Mutations in a minibinder against aminoglycoside N(6')-acetyltransferase type 1

The surface this binder covers includes a helix bearing acidic side chains, a polar loop with accessible backbone, and charged residues on nearby strands. It belongs to aminoglycoside N(6')-acetyltransferase type 1, a bacterial antibiotic resistance enzyme.

Target sequence: MHVRPVTADDADAWLALRGALWPGSAGDHAAEIEAYFADPPDTSACLVAETSAHGIVGFAEVGVRSHAEECRSSPVGYLEGIYVKPAHRTAGVGRALVLAGERWARGAGCTEMASDRELANEGSGAFHEALGFEESGRIVCYRKAIPGVASAPGVGSR

Starting binder, a helical design of 64 residues: RRLTEHEYLVYLDRYEVFARYFRRMFPDAGDIDAAVRAAAARGSPRYLHHLGRFLRARALLRAQ

Modelled complex:
């Protein structure tokens, strides 16, 4: 299993996974994916999890925001969406996608990662908490410090 | 009611994120108001969801 940036050849797989995450908007997803490849932004990325046996089994969309509700730093990495096919959810694919998103956000200068969910999406809440995100607000907002910055004991961000 | 400085910056970021989104999706619109009207006219669930977040942020910022 390997996590990498999306390429144009992945467009159909990305569309299918997006449709599973956010159903009922297939035409809009296709248009957004087309726009992404026509002019890739430097403030966001799509990461895919690829296996030799099953191809692409999951994805994550990450971005950079200047501020987020419960985050103290700026800029802030933002997990916009994540989905793993049900058959692959116990294989660490979700964790690999989040870790890759954190590396991407750290490369963009971020020391915190934020996310959110609608109140009715309790399954997403359990996923976020299992990966070290903390629930942070009334709009169900999540944050996490991005690991990989060396620090002394008892000192905050360096 | 006044927002704290942090809340203001959060809503400003949200406004700008979704303004950029609508400009990317409707590049031939002349300004953001035209792009937002085009998104509303399409009436898709995804555009309406993003529009709700954009309009809430804009309303809060304007009340300052």
């Amino acid at each position: 299993m390997h996590v990498r940036p999306v390429t144009a050849d992945d467009a159909d797989a990305w569309l299918a996974l997006r449709g599973a995450l956010w159903p009922g908007s297939a035409g809009d997803h296709a248009a957004e994916i087309e726009a992404y490849f026509a002019d890739p932004p430097d403030t966001s990325a799509c990461l895919v999890a690829e296996t030799s046996a099953h191809g692409i089994v999951g994805f994550a969309e990450v971005g950079v925001r200047s501020h987020a509700e419960e985050c103290r730093s700026s800029p802030v990495g933002y997990l916009e969406g994540i989905y793993v096919k049900p058959a692959h959810r116990t294989a660490g694919v979700g964790r690999a996608l989040v870790l890759a998103g954190e590396r991407w956000a750290r490369g963009a200068g971020c020391t915190e990662m934020a996310s959110d969910r609608e109140l009715a999406n309790e399954g997403s809440g359990a996923f976020h908490e299992a990966l070290g995100f903390e629930e942070s607000g009334r709009i169900v907002c999540y944050r996490k410090a991005i690991p990989g910055v060396a620090s002394a004991p008892g000192v905050g961000s360096r | 009611r006044r927002l704290t400085e942090h809340e203001y910056l959060v809503y400003l970021d949200r406004y700008e994120v979704f303004a950029r989104y609508f400009r990317r999706m409707f590049p031939d619109a002349g300004d953001i108001d035209a792009a937002v009207r085009a998104a509303a006219a399409r009436g898709s669930p995804r555009y309406l969801h993003h529009l709700g977040r954009f309009l809430r942020a804009r309303a809060l910022l304007r009340a300052q």

All structures and binding effects here come from computation, not measurement. Each trial mutates the binder and is compared with the reference, the best design up to that point.

1. Q: Binder Val10 rests against target His67, Ala68 and Glu69, while binder Val17 has no steady partner. What does Val10Arg+Val17Tyr do? A: It is expected to hurt binding greatly, and the starting design remains the reference. No reliable bound structure emerges. A long, charged arginine may fit poorly where valine meets the loop, but either mutation could be responsible.

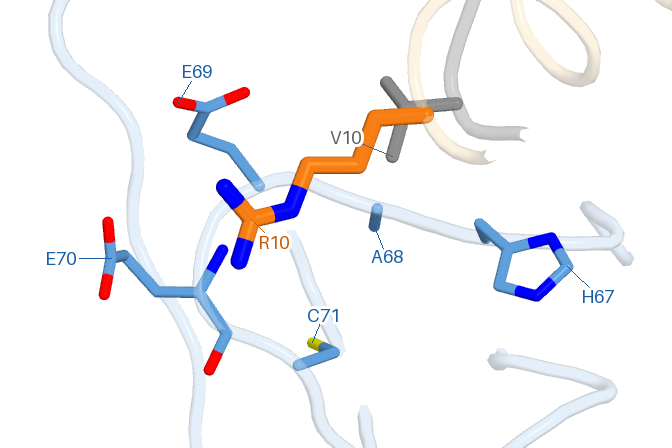
Val10Arg beside target His67 to Cys71, with the old side chain gray, the new one orange and target residues blue. The close-ups each come from a single predicted structure, whose polar contacts are dashed; the text counts only contacts that most of the models share.

2. Q: Binder Arg24, on the first helix, hydrogen-bonds to the backbone of target Ala35 and Asp39 and forms a salt bridge with Asp39. How does Arg24Tyr fare? A: This mutation is expected to hurt and is dropped. The binder can no longer be placed with confidence. Tyrosine probably cannot reproduce the way arginine's flexible, positive side chain donates hydrogen bonds.

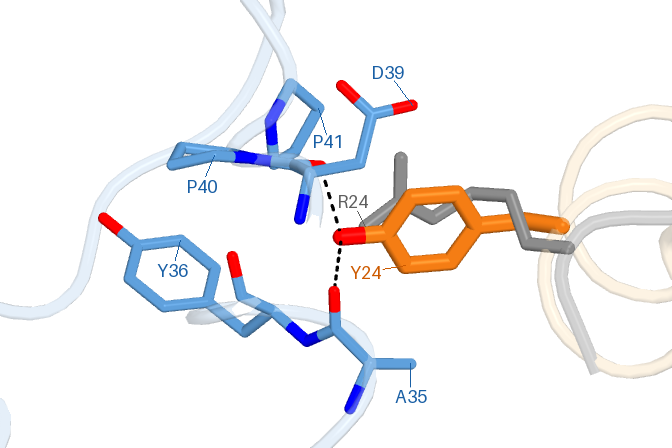
Arg24Tyr near target Ala35, Tyr36 and Asp39.

3. Q: Binder Asp13 lies against target Arg65 and Ser66 and hydrogen-bonds to the latter, while binder Phe18 makes no steady contact. What follows from Asp13Ser+Phe18Tyr? A: The pair is expected to help greatly and becomes the reference. Ser13 keeps the bonds to target Ser66 and reaches the His67 backbone, while Tyr18 grazes target Arg65. Binder Val17 now meets Arg65 too, although binder His6 loses its hydrogen bonds and Arg24 its salt bridge. The smaller serine may let the helix settle against the loop, but the credit cannot be divided.

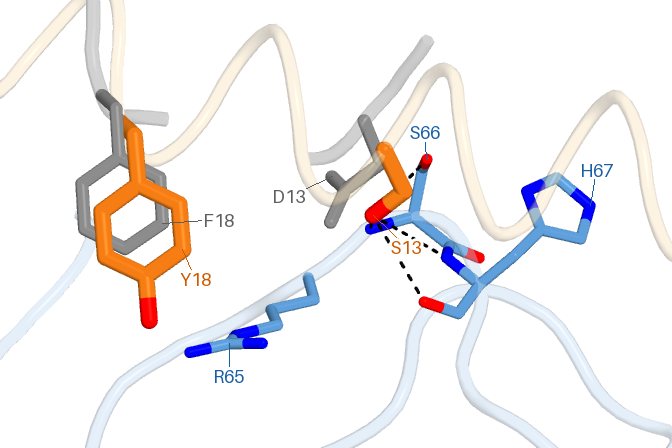
Asp13Ser+Phe18Tyr with target Arg65, Ser66 and His67.

4. Q: Binder Val10 sits on target His67 to Glu69, and binder Arg56 has no steady partner. What is the effect of Val10His+Arg56Phe? A: It is expected to hurt severely, so the reference stands. His10 only brushes the loop, Phe56 meets target Phe133, and binder Ser13 loses its bonds to target Ser66. Extra bulk at position 10 would fit both this result and trial 1, though neither isolates it.

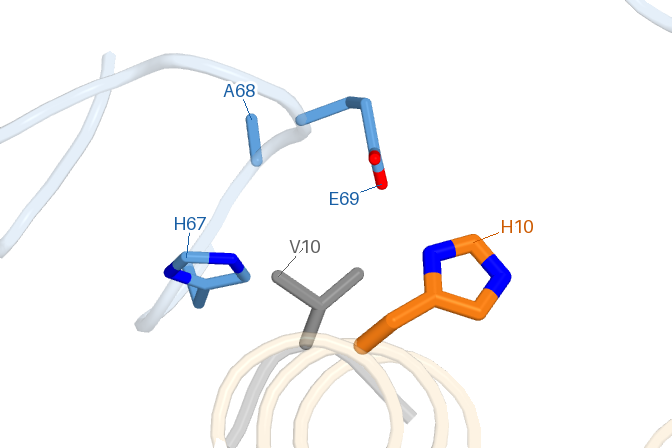
Val10His beside target His67, Ala68 and Glu69.

5. Q: Binder Arg14 pairs with target Glu69 near the like-charged Arg65, and binder Arg24 touches target Pro41 and bonds to the Ala35 and Asp39 backbone. What about Arg14Phe+Arg24Lys? A: Together they are expected to hurt, and neither is kept. Phe14 gives up the salt bridge and hardly reaches Arg65. Lys24 still bonds to Asp39 but merely leans on Ala35. Either lost polar contact could contribute.

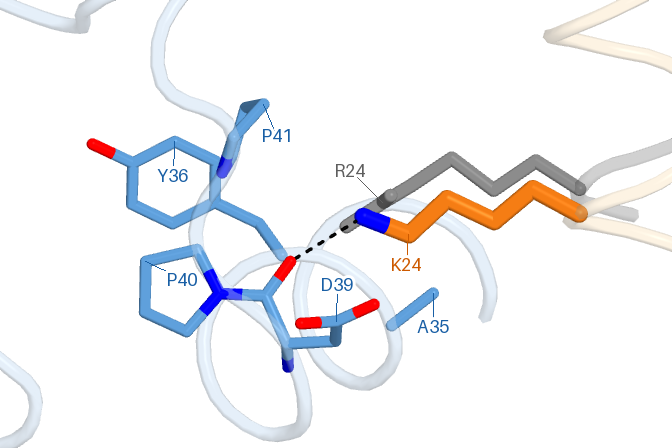
Arg24Lys near target Ala35, Asp39 and Pro41.

6. Q: Binder Arg14 pairs with target Glu69. Binder Arg46, on the third helix, pairs with target Glu32 and touches Trp22, Asp28 and His29, close to Arg18. What does Arg14Asn+Arg46Lys do? A: Little change is expected, and the reference stays. Asn14 hydrogen-bonds to target Arg65 and Glu69, while Lys46 keeps the Glu32 salt bridge. The replacements seem to offer comparable polar contacts.

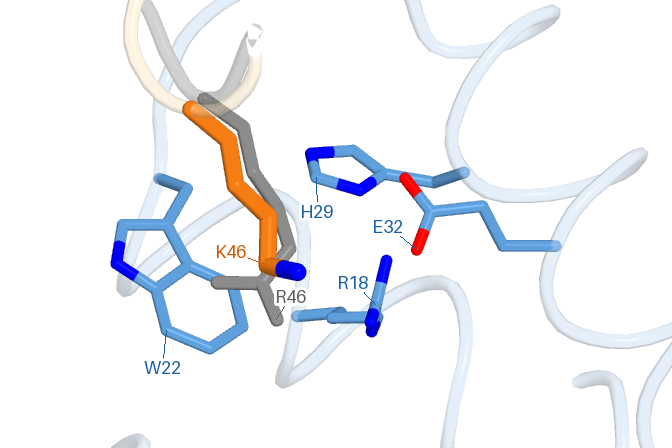
Arg46Lys with target Arg18, Trp22, His29 and Glu32, the old binder overlaid on the new pose.

7. Q: Binder Arg46 has that same salt bridge to target Glu32 and the same neighbors. How does Arg46Leu fare alone? A: Predicted binding stays about level, and arginine is retained. Leu46 rests on target His29, and its backbone bonds to target Ser25. The salt bridge appears dispensable, perhaps because removing the charge also relieves repulsion from target Arg18.

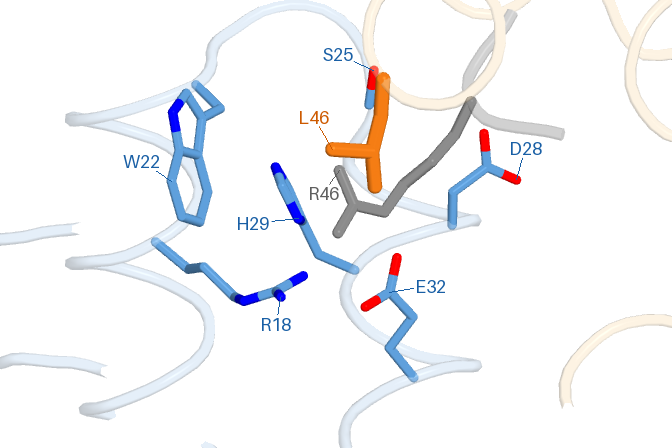
Arg46Leu among target Arg18, Ser25, His29 and Glu32.

8. Q: Binder Leu9, on the first helix, leans on target His67. What comes of Leu9Gln? A: It is expected to make little difference and is not adopted. Gln9 touches the same histidine, suggesting that this contact does not need a hydrophobic side chain.

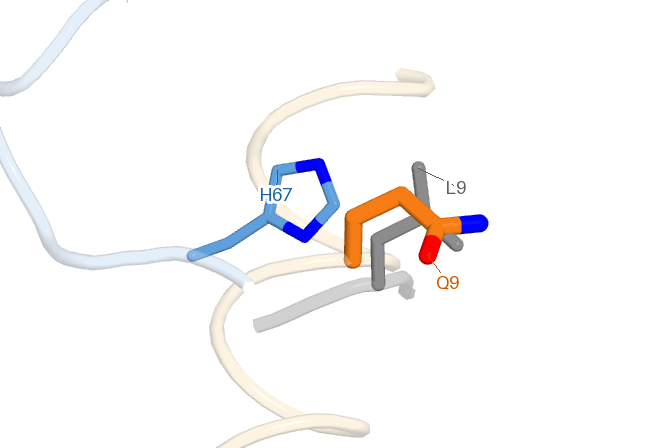
Leu9Gln beside target His67.

9. Q: Binder Val17 touches target Arg65, and binder Ser44, in a loop, hydrogen-bonds to target Asp28. What does Val17Tyr+Ser44Lys do? A: The combination is expected to hurt and is set aside. Tyr17 adds a hydrogen bond to target Glu80, while Lys44 touches Asp28 without bonding to it. Either larger side chain may fit less comfortably.

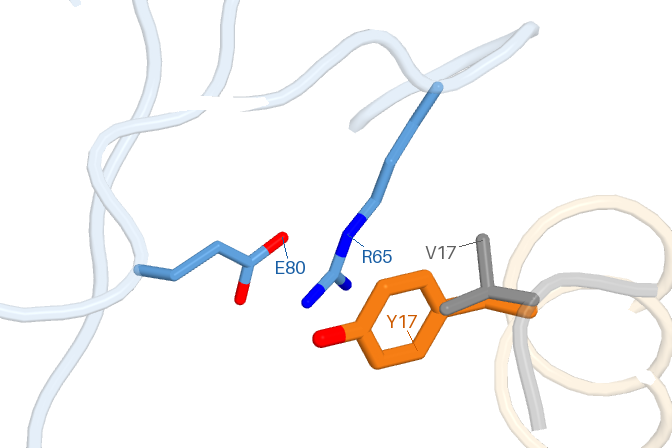
Val17Tyr with target Arg65 and Glu80.

10. Q: Binder Ser13 bonds to target Ser66 and His67, and binder Arg24 to target Ala35 and Asp39. What follows from Ser13Asn+Arg24Phe? A: These mutations are expected to hurt, leaving the reference unchanged. The binder shifts, with Asn13 bonding only to Ser66 and Phe24 lying on target Glu32 and Ala35. Both positions lose their hold on the target backbone, a plausible cause.

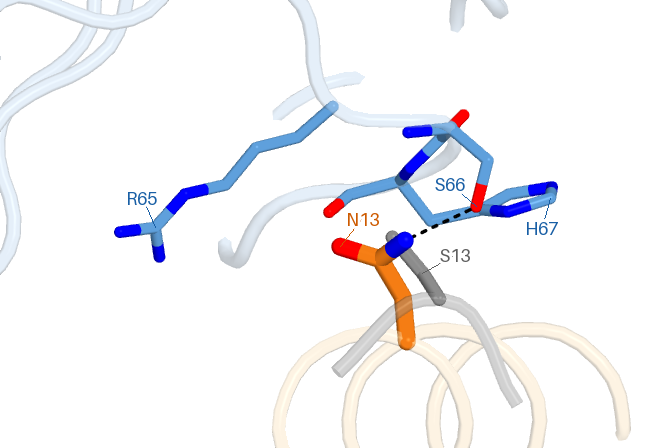
Ser13Asn beside target Arg65, Ser66 and His67.

11. Q: Binder Arg42, on the second helix, forms a salt bridge with target Asp28, and binder His49 grazes target Glu118. What about Arg42Tyr+His49Leu? A: The pair is expected neither to help nor to hurt, and is not kept. Tyr42 has no steady partner, and Leu49 just reaches target Gly123. Binder Ser44 also loses its bond to Asp28, but new contacts from binder Arg46 to target Pro23 and Gly24 may compensate.

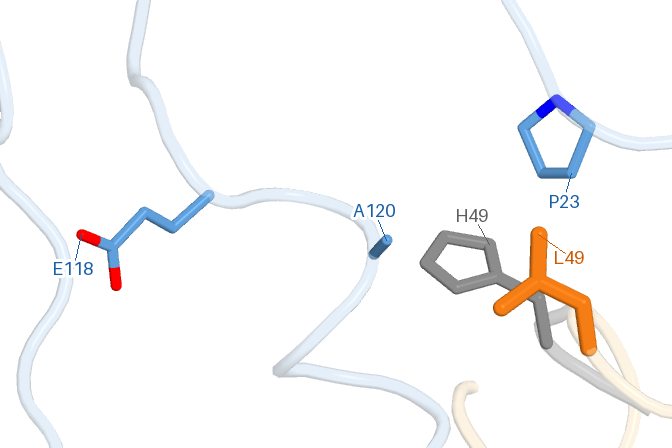
His49Leu near target Pro23, Glu118 and Ala120.

12. Q: Binder Leu9 touches target His67, and binder Arg46 pairs with target Glu32 beside Trp22. How does Leu9Ala+Arg46Pro fare? A: It is expected to hurt greatly and is discarded. The modelled complex is too uncertain to show contacts. Since leucine is tolerated at position 46, proline's rigid backbone and missing amide hydrogen are likelier culprits than lost charge, though Ala9 may contribute.

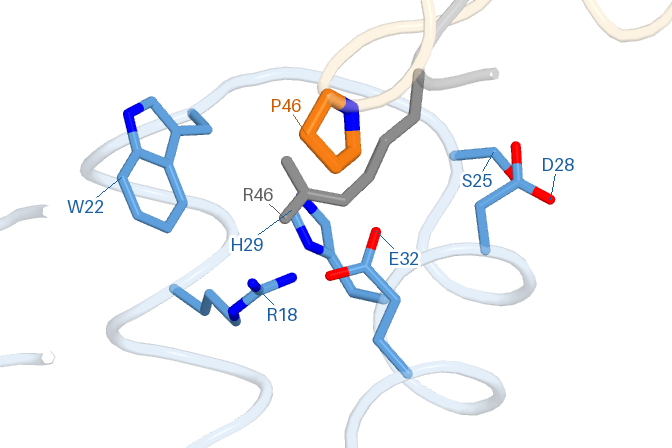
Arg46Pro among target Trp22, Ser25, His29 and Glu32.

13. Q: Binder Tyr21, on the first helix, lies against target Glu32 and hydrogen-bonds to it. What does Tyr21Phe do? A: Removing the hydroxyl is expected to help, and this design becomes the reference. Phe21 still rests on Glu32, binder His6 regains a bond to target Ala68, and binder Pro45 meets target Gly24. The hydroxyl's bond may not have repaid the cost of shedding water.

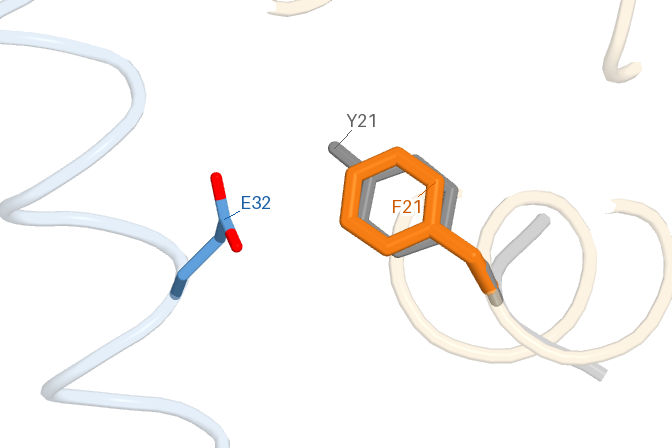
Tyr21Phe against target Glu32.

14. Q: Binder Leu9 still leans on target His67. What does Leu9Gln do in this reference? A: Essentially no change is expected, so leucine stays. Gln9 preserves the contact, again suggesting a tolerant position.

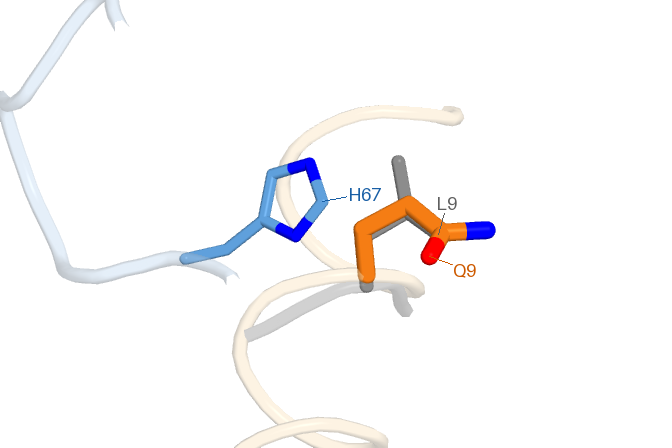
Leu9Gln next to target His67.

15. Q: Binder Ser44 bonds to target Asp28, while binder Arg46 contacts target Trp22, Ser25 and Glu32. What comes of Ser44Lys+Arg46His? A: The pair is expected to hurt substantially and is dropped. Lys44 loses the Asp28 bond, and His46 trades the Glu32 salt bridge for a hydrogen bond. Similar losses are tolerated in trials 7 and 11, so poor fit of either new side chain may matter more.

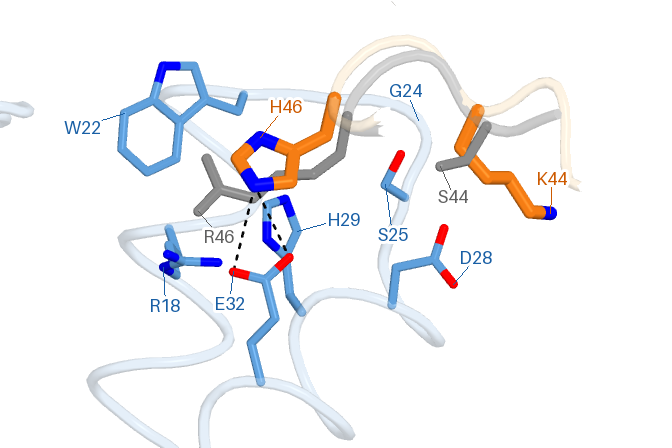
Ser44Lys+Arg46His with target Ser25, Asp28, His29 and Glu32.

16. Q: Binder Tyr18 makes only glancing contact with target Arg65. What is the effect of Tyr18Gln? A: It is expected to hurt greatly, and tyrosine stays. Gln18 has no steady partner, and binder Pro45 leaves target Gly24. These small changes do not explain so large an effect; the ring might support the binder's own fold.

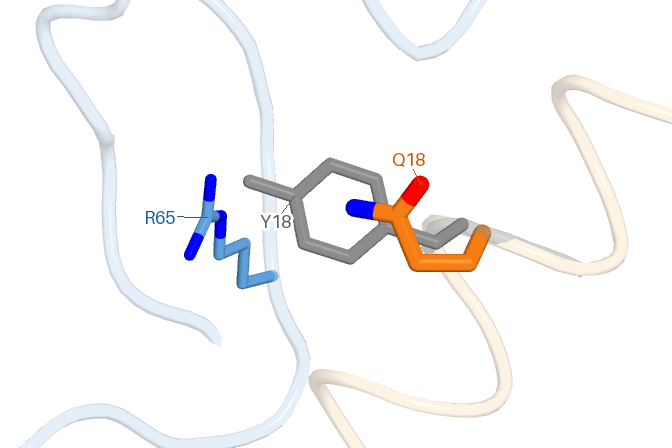
Tyr18Gln near target Arg65.

17. Q: Binder Leu55, on the third helix, rests on target Ala130. How does Leu55Ser fare? A: Expected binding is about the same, and the reference stands. Ser55 makes no lasting contact with the target, so the packing on Ala130 probably adds little.

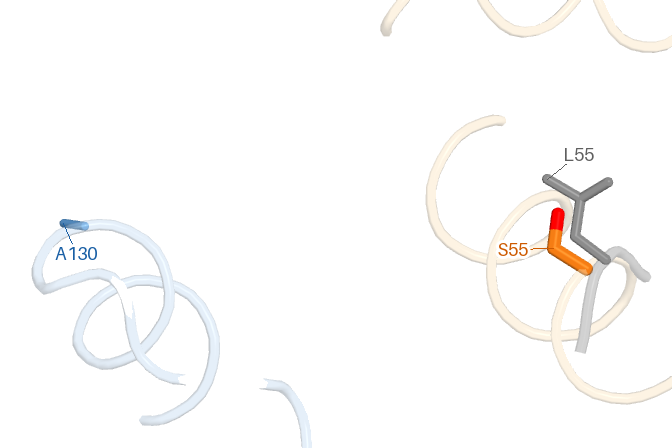
Leu55Ser near target Ala130.

18. Q: With binder Leu9 against target His67, what does Leu9Asn do? A: The predicted effect is neutral, and the mutation is not carried forward. Asn9 still reaches the histidine, so a shorter amide apparently serves as well as glutamine or leucine.

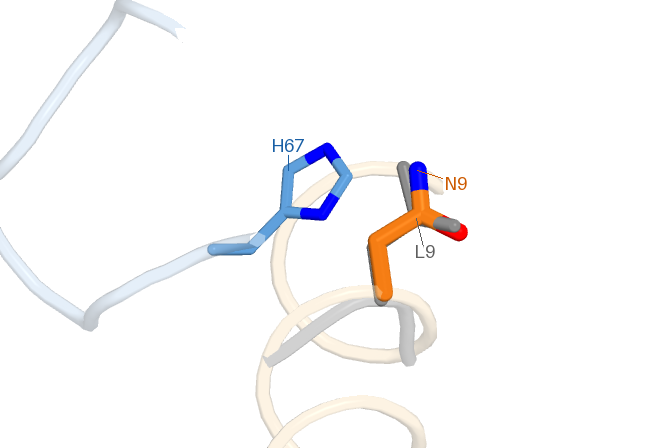
Leu9Asn beside target His67.

19. Q: Binder Arg24 bonds to the backbone of target Ala35 and Asp39 and touches Pro41. What follows from Arg24Met? A: Methionine is expected to hurt, so arginine remains. Met24 only rests on Ala35. It is long and flexible but its side chain donates no hydrogen bonds, which suggests that length alone is not enough.

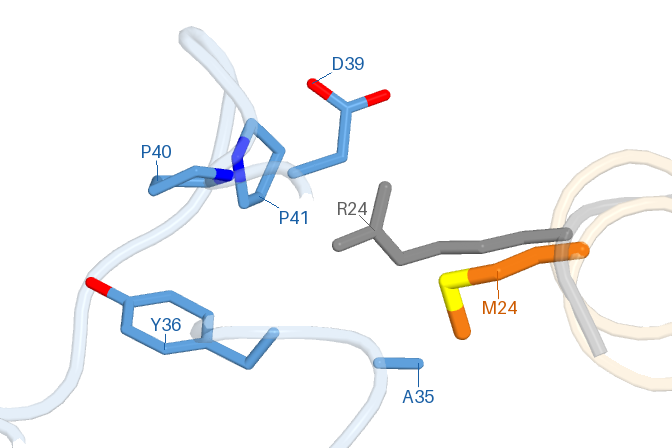
Arg24Met near target Ala35, Asp39 and Pro41.

The best design overall comes from trial 13 and carries Asp13Ser+Phe18Tyr+Tyr21Phe. It is predicted to bind far better than the start, with a confidently modelled interface.

Final sequence: RRLTEHEYLVYLSRYEVYARFFRRMFPDAGDIDAAVRAAAARGSPRYLHHLGRFLRARALLRAQ

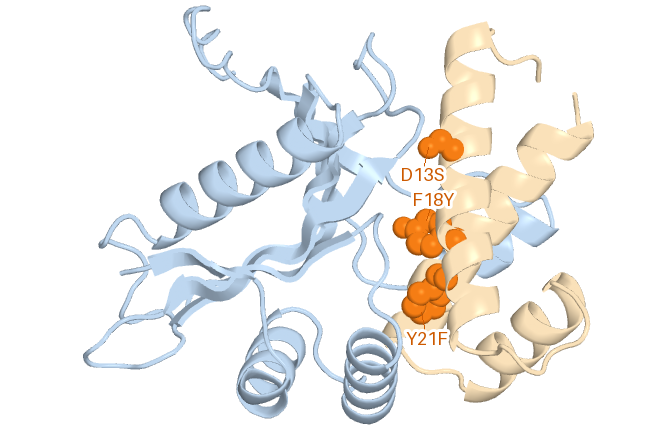
The final complex, with the target pale blue, the binder pale orange and side chains that differ from the start as orange spheres.

Against this target, the predictions favor a first helix that fits closely along target Arg65 to Glu69, with compact Val10 and a small hydrogen-bonding Ser13, although both are tested only in paired mutations. Single mutations give firmer guidance. Binder position 18 favors tyrosine over glutamine despite its slight contact, and position 21 favors phenylalanine over tyrosine against target Glu32. Position 24 favors arginine, which bonds to the target backbone at Ala35 and Asp39.

Further along the binder, Ser44 bonds to target Asp28, and Arg46, Arg53 and Arg56 meet acidic target residues, though not every salt bridge is needed: position 46 also accepts leucine. Binder positions 9 and 55 tolerate the polar replacements tried. The predictions argue against hydrophobic or aromatic replacements for binder Arg24 and, less certainly because they come in pairs, against bulky residues at 10, tyrosine at 17, lysine at 44, and proline or histidine at 46.